# Variants of an antibody Fv against a DUF3791 domain-containing protein

The target was a bacterial DUF3791 domain-containing protein: MKEALEKKNTNRELEFTIFCIESLAEALHQDGATVYQALSREKNLIQNYIIPEYEVLHTQGKDYIVEELLRVMKDWGISL

The starting Fv was: VH: QVQLQESGPGLVKPSQTLSLTCSFSGFSSSSYSVSMGWIRQPSGKGLEWLAYIGGFRLIGYNPSLKSRLTISKDTSKNQVSLKITSVTAADTAVYFCARLSDGAFEYWGQGTLVTVSS VL: DIQMTQSTSSLSASVGDRVTITCRASQRIDDKFAWYQQKPGKAVKLLIYYASNLQSGVPSRFSGSGSGTDYTLTISSLQQEDFATYFCQQVYGDVITFGQGTKLEIK

This is the structural model for those sequences.
């Protein structure tokens, strides 16, 4: 997971992506690996949403970030 | 190698809509990852942030101007646009586009002067 | 809205002086804080981001510090090319706010 993310992203974007995965895992009562797999599947929410929106998302609070990502998952048909 | 260039009308009449375009190039990441903002500066005054747009769809607006602002992005053309409706003399300023990175405006264009006058 | 106040609008100094420019936020903010330099007829230049990180290509005589509500930009030994207007900036949530600027003038 970390090595694949490092090939495409800056260190700050990598750290933020891990924060997003861990925060979602906490909110959903799931482990991080399950969340990572769901966000990495064919729609690839990590590369196609989290990374492009890093600049806006990383200045927000944890609750905002989790709520926004859950909304995107629903809109994109991503489930655990 | 980074290049940012604002394009605007120069002169706009009161009550009209001001339209600005920023063309950008030379960034190492894809156009989907480039976040951009607009800042203005009236003559002899400070900097005023107007709006930003993320790599995909998330937008922030200056709350005092939000009802008059629309920011949009054309990733196929590497362009960001700003519209300001119902302009007055208070909207006369130099308008800058800038790349937003790590909570700061890393690279700025040279700016384009827009004058609102009859 | 968070207001950013630069208490000094104009500051006079001589080449070689140590100069400190201050900026105060109207409420506590995190480290998403930046300093900019503007000279007439030139593009605005980022100096400091994340309160204390020096932007690439900026001379090491520039430094930033602070947390919470109080932030400073320091020029350790003022050079002729450093006479300019300096702006602070913060991001909190989805809103960006600039200070009104401090003009650094030759004494």
């Amino acid at each position: 997971m970390k090595e694949a993310l490092e090939k495409k992203n800056t260190n700050r974007e990598l750290e933020f992506t891990i924060f997003c995965i861990e925060s979602l895992a906490e909110a959903l009562h799931q482990d991080g690996a399950t969340v990572y797999q769901a966000l990495s599947r064919e729609k690839n929410l990590i590369q196609n949403y989290i990374i492009p929106e890093y600049e806006v998302l990383h200045t927000q609070g944890k609750d905002y970030i989790v709520e926004e990502l859950l909304r995107v998952m629903k809109d994109w048909g991503i489930s655990l | 190698q980074v290049q940012l260039q604002e394009s605007g009308p120069g002169l706009v009449k009161p009550s009209q809509t001001l339209s600005l375009t920023c063309s950008f190039s030379g960034f190492s990441s894809s156009s989907y990852s480039v976040s951009m903002g607009w800042i203005r500066q009236p003559s002899g005054k400070g900097l005023e942030w107007l709006a930003y747009i993320g790599g995909f769809r998330l937008i922030g607006y200056n709350p005092s101007l939000k009802s008059r602002l629309t920011i949009s992005k054309d990733t196929s053309k590497n362009q960001v646009s700003l519209k300001i409706t119902s302009v007055t003399a208070a909207d006369t300023a130099v308008y800058f586009c800038a790349r937003l990175s790590d909570g700061a405006f890393e690279y700025w264009g040279q700016g384009t002067l827009v004058t609102v006058s009859s | 809205d968070i207001q950013m106040t630069q208490s000094t609008s104009s500051l006079s100094a001589s080449v070689g002086d140590r100069v400190t420019i201050t900026c105060r936020a109207s409420q506590r903010i995190d480290d998403k804080f930046a300093w900019y330099q503007q000279k007439p007829g030139k593009a605005v230049k980022l100096l400091i981001y994340y309160a204390s990180n020096l932007q690439s290509g900026v001379p090491s005589r520039f430094s930033g510090s602070g947390s919470g509500t109080d932030y400073t930009l320091t020029i350790s030994s003022l050079q002729q090319e450093d006479f300019a207007t300096y702006f602070c900036q913060q991001v909190y949530g989805d809103v960006i706010t600039f200070g009104q600027g401090t003009k650094l003038e030759i004494k």

All structures and binding outcomes here were computed, not measured. Numbering is sequential along each chain. Binder residues carry VH or VL, and all others belong to the target.

The starting Fv sat mainly against the target stretch from Tyr49 to Thr59. In CDR-H2, VH Gly55 through Leu58 made backbone hydrogen bonds to Glu53 in a target loop, while VH Arg57 formed a salt bridge with Glu68. In CDR-H3, the backbone of VH Asp102 and VH Gly103 held Glu55 on the adjoining helix. VL met Arg12, His58 and Thr59.

Each mutant was built on and compared with the reference, meaning the best design so far, initially the starting Fv.

## VH L58Y/L100V/S101F

The VH L58Y/L100V/S101F mutant showed greatly reduced predicted binding. VH Leu58 had rested against Glu53, Val56 and Leu57, while VH Leu100 and VH Ser101 only grazed Glu55. The new rings may have crowded the interface, but no reliable pose emerged to show this.

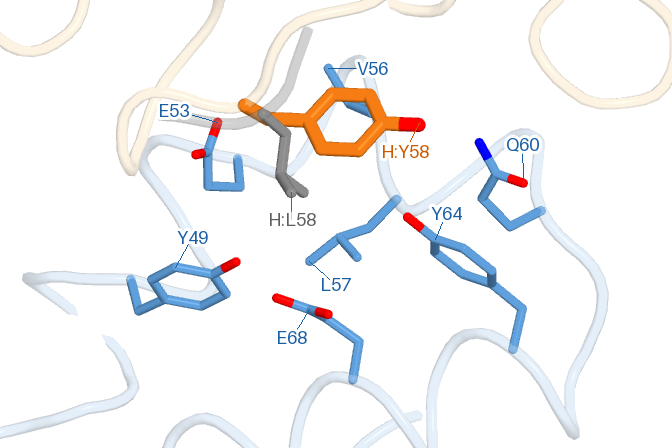
VH L58Y overlaid on the reference pose near Glu53, Val56 and Leu57, with the old side chain gray, the new one orange and target residues blue. Only one of the repeated predictions is pictured each time, with dashes for its possible hydrogen bonds; the discussion ignores those that don't recur across predictions.

## VH L58I/S101Y/D102Y

For VH L58I/S101Y/D102Y, the computed consequence was a large loss in complex formation. VH Asp102 had hydrogen-bonded to Tyr54 but lay near the like-charged Glu55. Any relief from removing that charge was apparently outweighed, although the mutant could not be placed well enough to say how.

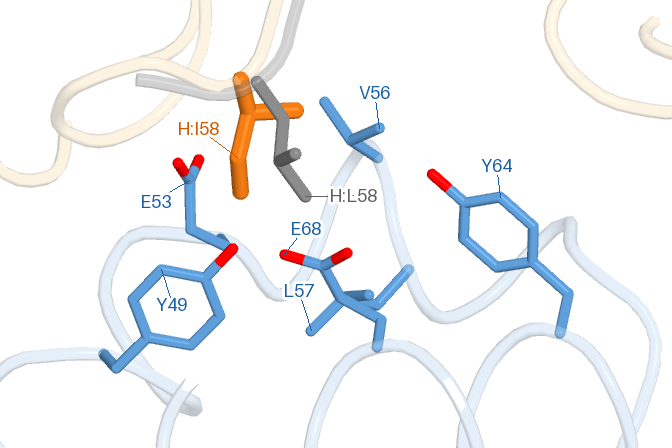
VH L58I overlaid on the reference pose near Glu53, Val56 and Leu57.

## VH Y52F/F56V and VL V91L

VH Y52F/F56V with VL V91L yielded a binder predicted to be about equivalent to the reference, and was not kept. VH Phe52 still met Val56, VL Leu91 still met Thr59, and VH Val56 added contact with Pro52. VH Arg57 gained a salt bridge to Asp75, but backbone-to-backbone bonds with Pro52 and Thr59 disappeared, so gains and losses may have cancelled.

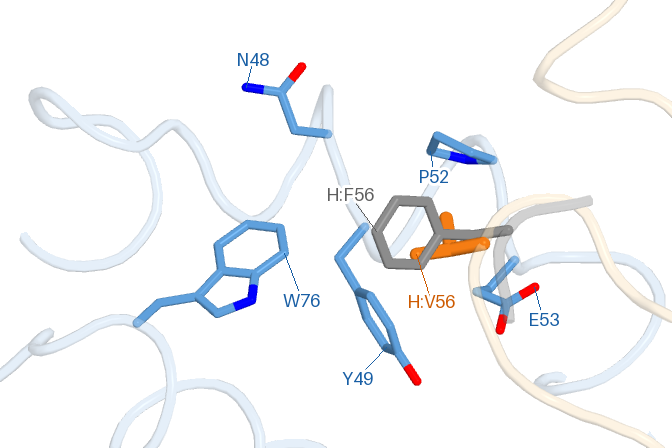
VH F56V beside Tyr49, Pro52 and Glu53.

## VH R57S/L100Y/S101G

Against the reference, VH R57S/L100Y/S101G was predicted to leave a far poorer binder, with no dependable pose. Serine could not reproduce the salt bridge from VH Arg57 to Glu68 and offered little surface to Tyr49. That was a plausible cause, though the CDR-H3 replacements could also have contributed.

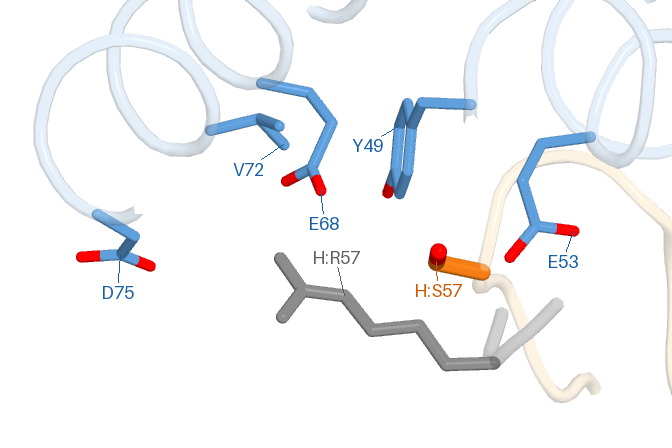
VH R57S overlaid on the reference pose near Tyr49, Glu68 and Asp75.

## VH S33G/F56I and VL Y92S

The mutant combining VH S33G/F56I and VL Y92S showed improved predicted binding and became the reference. VH Ile56 retained the contacts with Tyr49 and Glu53 and added Pro52, whereas VH Gly33 and VL Ser92 only brushed the target. Elsewhere, VH Tyr32 reached Ile51, VH Arg57 paired with Asp75, and VH Leu58 met Glu68. A branched aliphatic side chain may have let CDR-H2 settle closer, but no replacement was tested alone.

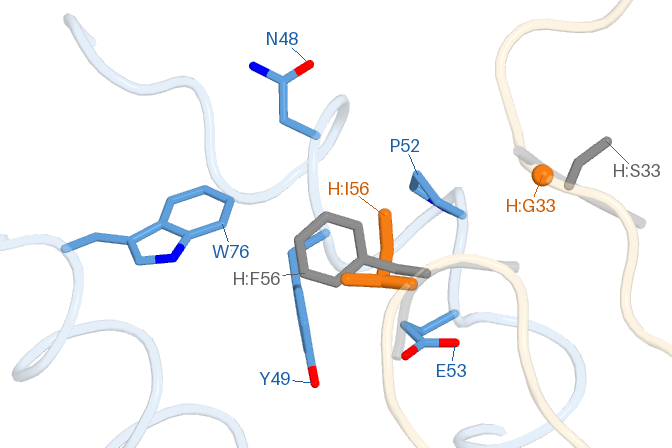
VH S33G/F56I beside Tyr49, Pro52 and Glu53.

## VH R57G/D102Y and VL K32Y

VH R57G/D102Y with VL K32Y brought a large loss in modelled binding. The pose shifted, with VH Tyr102 lying against Arg12, Tyr54 and His58, and VL Tyr32 hydrogen-bonding to His58. VH Gly57 kept its backbone bond to Glu53 but gave up Tyr49 and the salt bridges to Glu68 and Asp75. Added aromatic contact apparently could not compensate.

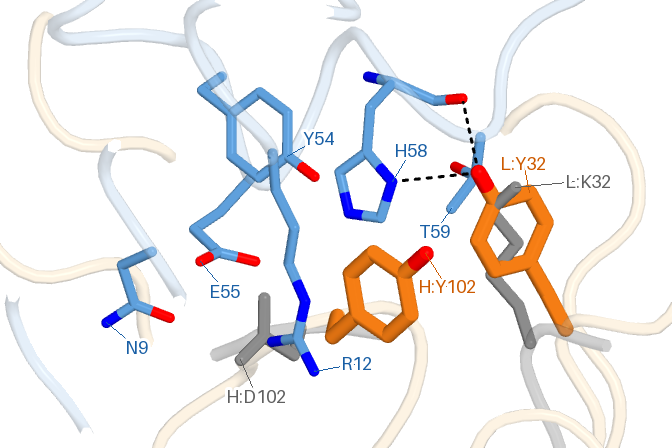
VH D102Y and VL K32Y near Arg12, Tyr54, His58 and Thr59.

## VH Y32A

VH Y32A yielded a much looser binder in the prediction. In the reference, VH Tyr32 had hydrogen-bonded to Glu13 and leaned on Glu13 and Ile51. Alanine offered neither ring nor hydroxyl, and no convincing pose was found. As a lone replacement, it pointed to this tyrosine as an anchor.

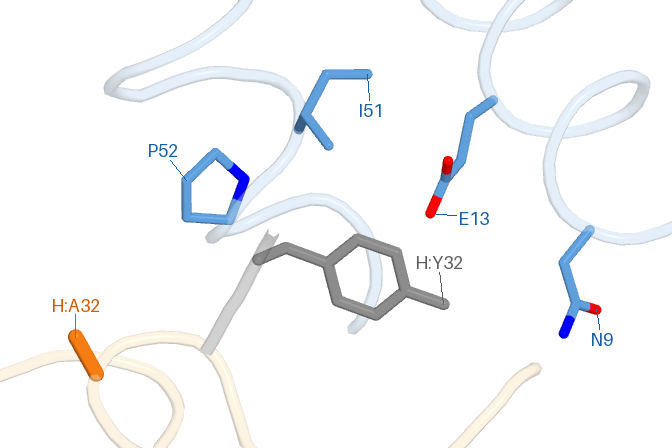
VH Y32A overlaid on the reference pose near Glu13 and Ile51.

## VL V91P

VL V91P was predicted to leave the Fv a poorer binder. Valine had packed against Thr59, which proline scarcely reached. That lost packing, or proline's constraint on the CDR-L3 backbone, probably outweighed a new hydrogen bond from VH Tyr32 to Gln47.

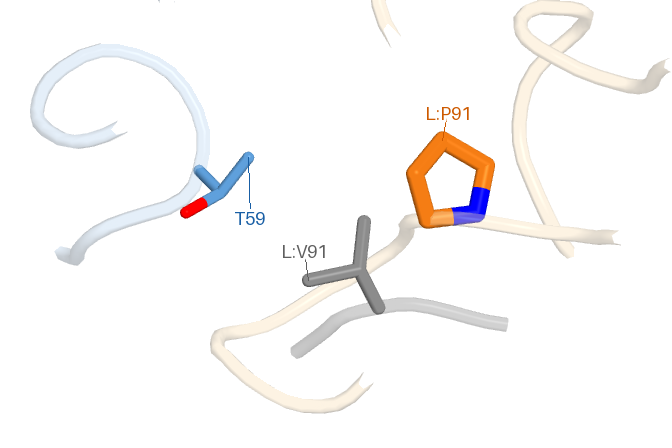
VL V91P beside Thr59.

## VL S92R

The VL S92R mutant showed essentially unchanged predicted binding, and serine stayed. Both side chains merely skimmed Thr59, so the added length and charge seemed to find no partner.

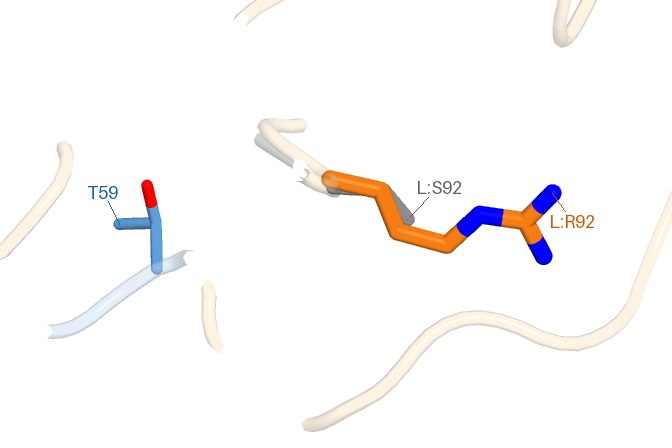
VL S92R beside Thr59.

## VL Y49F/D94T

For VL Y49F/D94T, the computed consequence was a gain in binding, and both replacements were carried forward. Framework residue VL Phe49 lost the tyrosine's contact with Lys8, and VL Thr94, like the aspartate, hardly met Gln60. These local contacts did not explain the gain. A new salt bridge between VH Asp102 and Arg12 suggested an indirect effect.

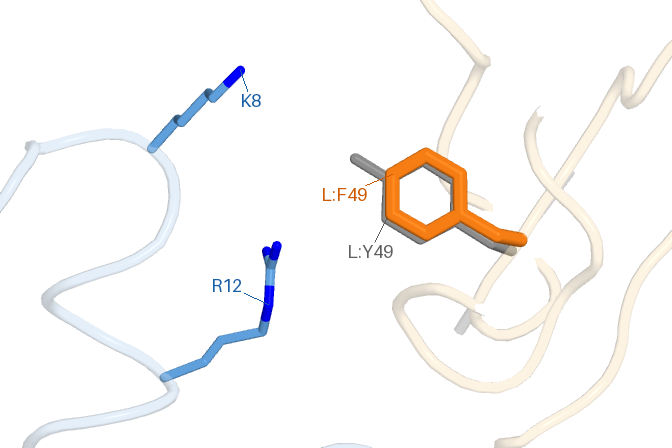
VL Y49F near Lys8 and Arg12.

## VH I56K/L100Y

VH I56K/L100Y yielded a binder expected to be looser than the reference. VH Lys56 kept the isoleucine's contacts and added a hydrogen bond to the Asn48 backbone, while VH Tyr100 pressed against Glu55. More contact thus did not mean better predicted binding. Partly burying the lysine's charge or accommodating the ring may have carried a cost.

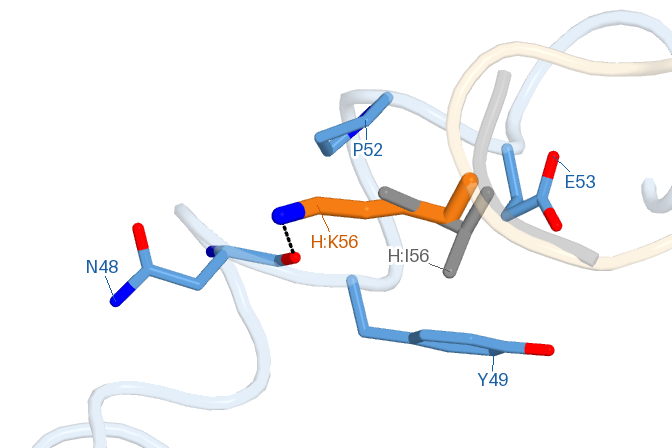
VH I56K beside Asn48, Tyr49, Pro52 and Glu53.

## VH G103A

Against the reference, VH G103A was predicted to make a better binder, and it was adopted. The backbone bond to Glu55 remained. VH Tyr32 gained a hydrogen bond to the Asn48 backbone and contact with Pro52, although VH Asp102 lost its salt bridge to Arg12. The methyl group found no new partner, so it may have helped by steadying CDR-H3.

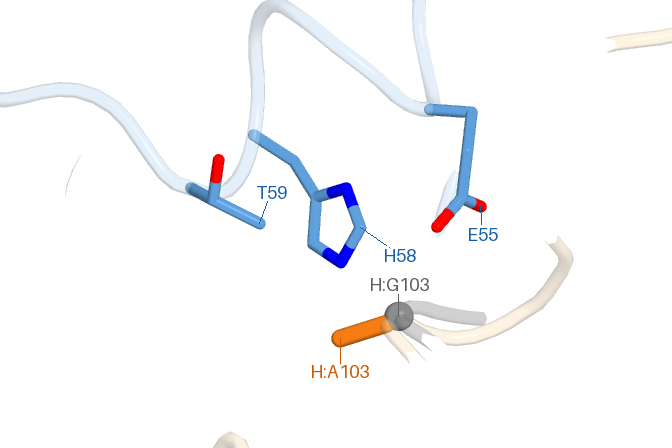
VH G103A near Glu55, His58 and Thr59.

## VH G54D/I56Y/R57L

The VH G54D/I56Y/R57L mutant showed sharply reduced predicted binding and could not be placed with confidence. Leucine removed the charge that had paired with Glu68 and Asp75, aspartate put an acid near Glu53, and tyrosine added bulk beside Tyr49 and Pro52. Any of these could have unseated CDR-H2.

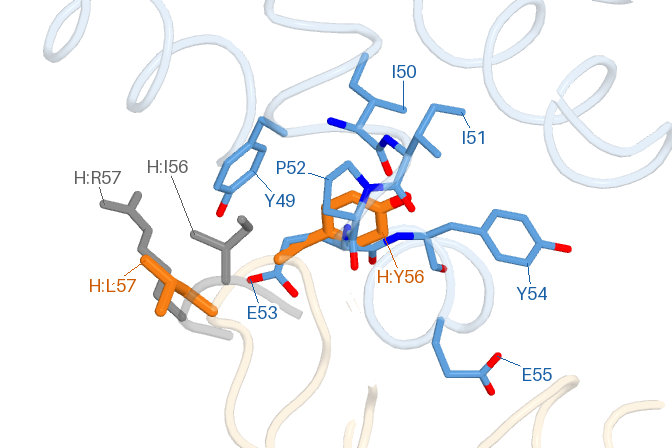
VH I56Y/R57L overlaid on the reference pose near Tyr49, Pro52 and Glu53.

## VH G54A and VL N53H

VH G54A with VL N53H caused a large loss in computed binding. VH Gly54 had lain just within reach of Glu53 and Val56, but the mutant took a different pose, with alanine loosely near Tyr49, Glu68, Val72 and Trp76. VL His53 lost the asparagine's faint contact with Arg12. CDR-H2 may have needed glycine's size or flexibility, though the two replacements were not separated.

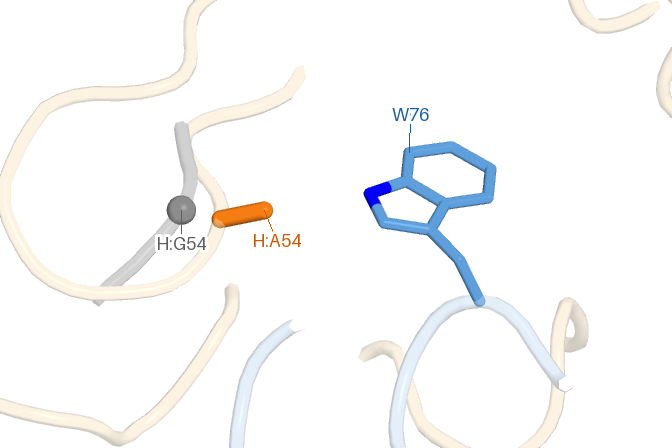
VH G54A near Trp76, with the reference binder overlaid on the mutant's pose.

## VH G55A and VL G93R/T94R

VH G55A with VL G93R/T94R yielded a far looser binder in the model. VH Ala55 still bonded to Glu53, and VL Arg94 reached Gln60 and Tyr64. However, VL Arg93 lost the glycine's backbone bonds to Thr59 and Gln60, and hydrogen bonds from VH Tyr32 to Asn48 and VH Arg57 to Tyr49 also vanished. Distortion of CDR-L3 was one plausible cause.

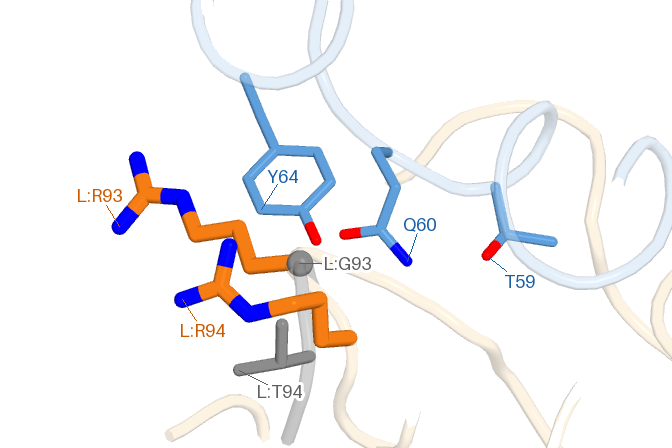
VL G93R/T94R beside Thr59, Gln60 and Tyr64.

## VH A103L

VH A103L was predicted to leave a much poorer binder. Leucine kept the backbone bond to Glu55 and reached His58 and Thr59, but packing was lost between VH Leu58 and Glu68, VH Leu100 and Glu55, and VL Lys32 and Thr59. The site seemed to have room for a methyl group, while leucine wedged neighbouring contacts apart.

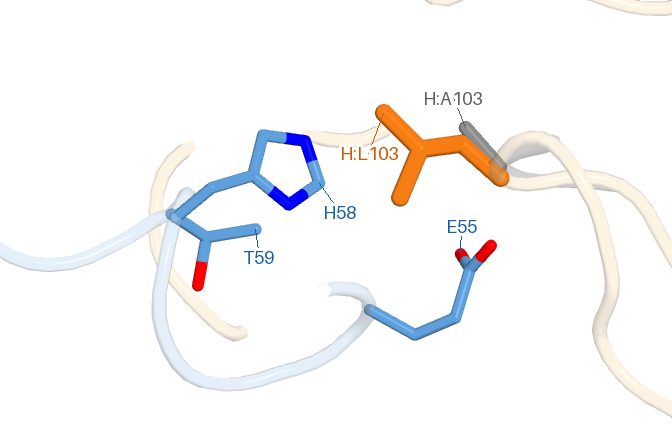
VH A103L near Glu55, His58 and Thr59, with the reference binder overlaid on the mutant's pose.

## The best design and what the predictions favored

The best design was the reference established by VH G103A: VH: QVQLQESGPGLVKPSQTLSLTCSFSGFSSSSYGVSMGWIRQPSGKGLEWLAYIGGIRLIGYNPSLKSRLTISKDTSKNQVSLKITSVTAADTAVYFCARLSDAAFEYWGQGTLVTVSS VL: DIQMTQSTSSLSASVGDRVTITCRASQRIDDKFAWYQQKPGKAVKLLIFYASNLQSGVPSRFSGSGSGTDYTLTISSLQQEDFATYFCQQVSGTVITFGQGTKLEIK

It carried VH S33G/F56I/G103A and VL Y49F/Y92S/D94T. Its interface was modelled confidently, and its predicted binding was far better than that of the starting Fv.

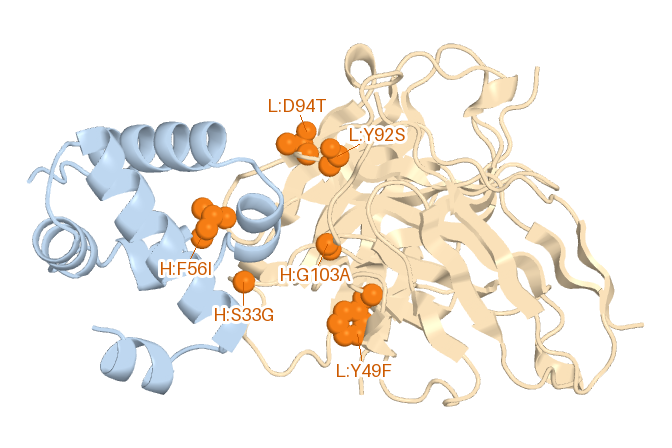
The final complex, with the target pale blue, the binder pale orange and side chains that differ from the start as orange spheres.

The predictions favored a binder that gripped this target with its backbone: CDR-H2 on Glu53, CDR-H3 on Glu55, and VL Gly93 on Thr59 and Gln60. Single replacements gave the clearest side-chain preferences: tyrosine over alanine at VH 32, alanine over glycine or leucine at VH 103, and valine over proline at VL 91.

Combined replacements suggested, less firmly, a branched aliphatic residue at VH 56 against Tyr49 and Pro52, arginine at VH 57 for Glu68 and Asp75, leucine at VH 58 against Val56 and Leu57, and glycine at VH 54 and VL 93. VL Tyr50 engaged Arg12 and His58 but was never varied.

The predictions disfavored every mutant that removed VH Arg57 or put an aromatic residue at VH 100 to 102, although these always came with other changes. They also disfavored bulk that won new contacts at the expense of existing ones.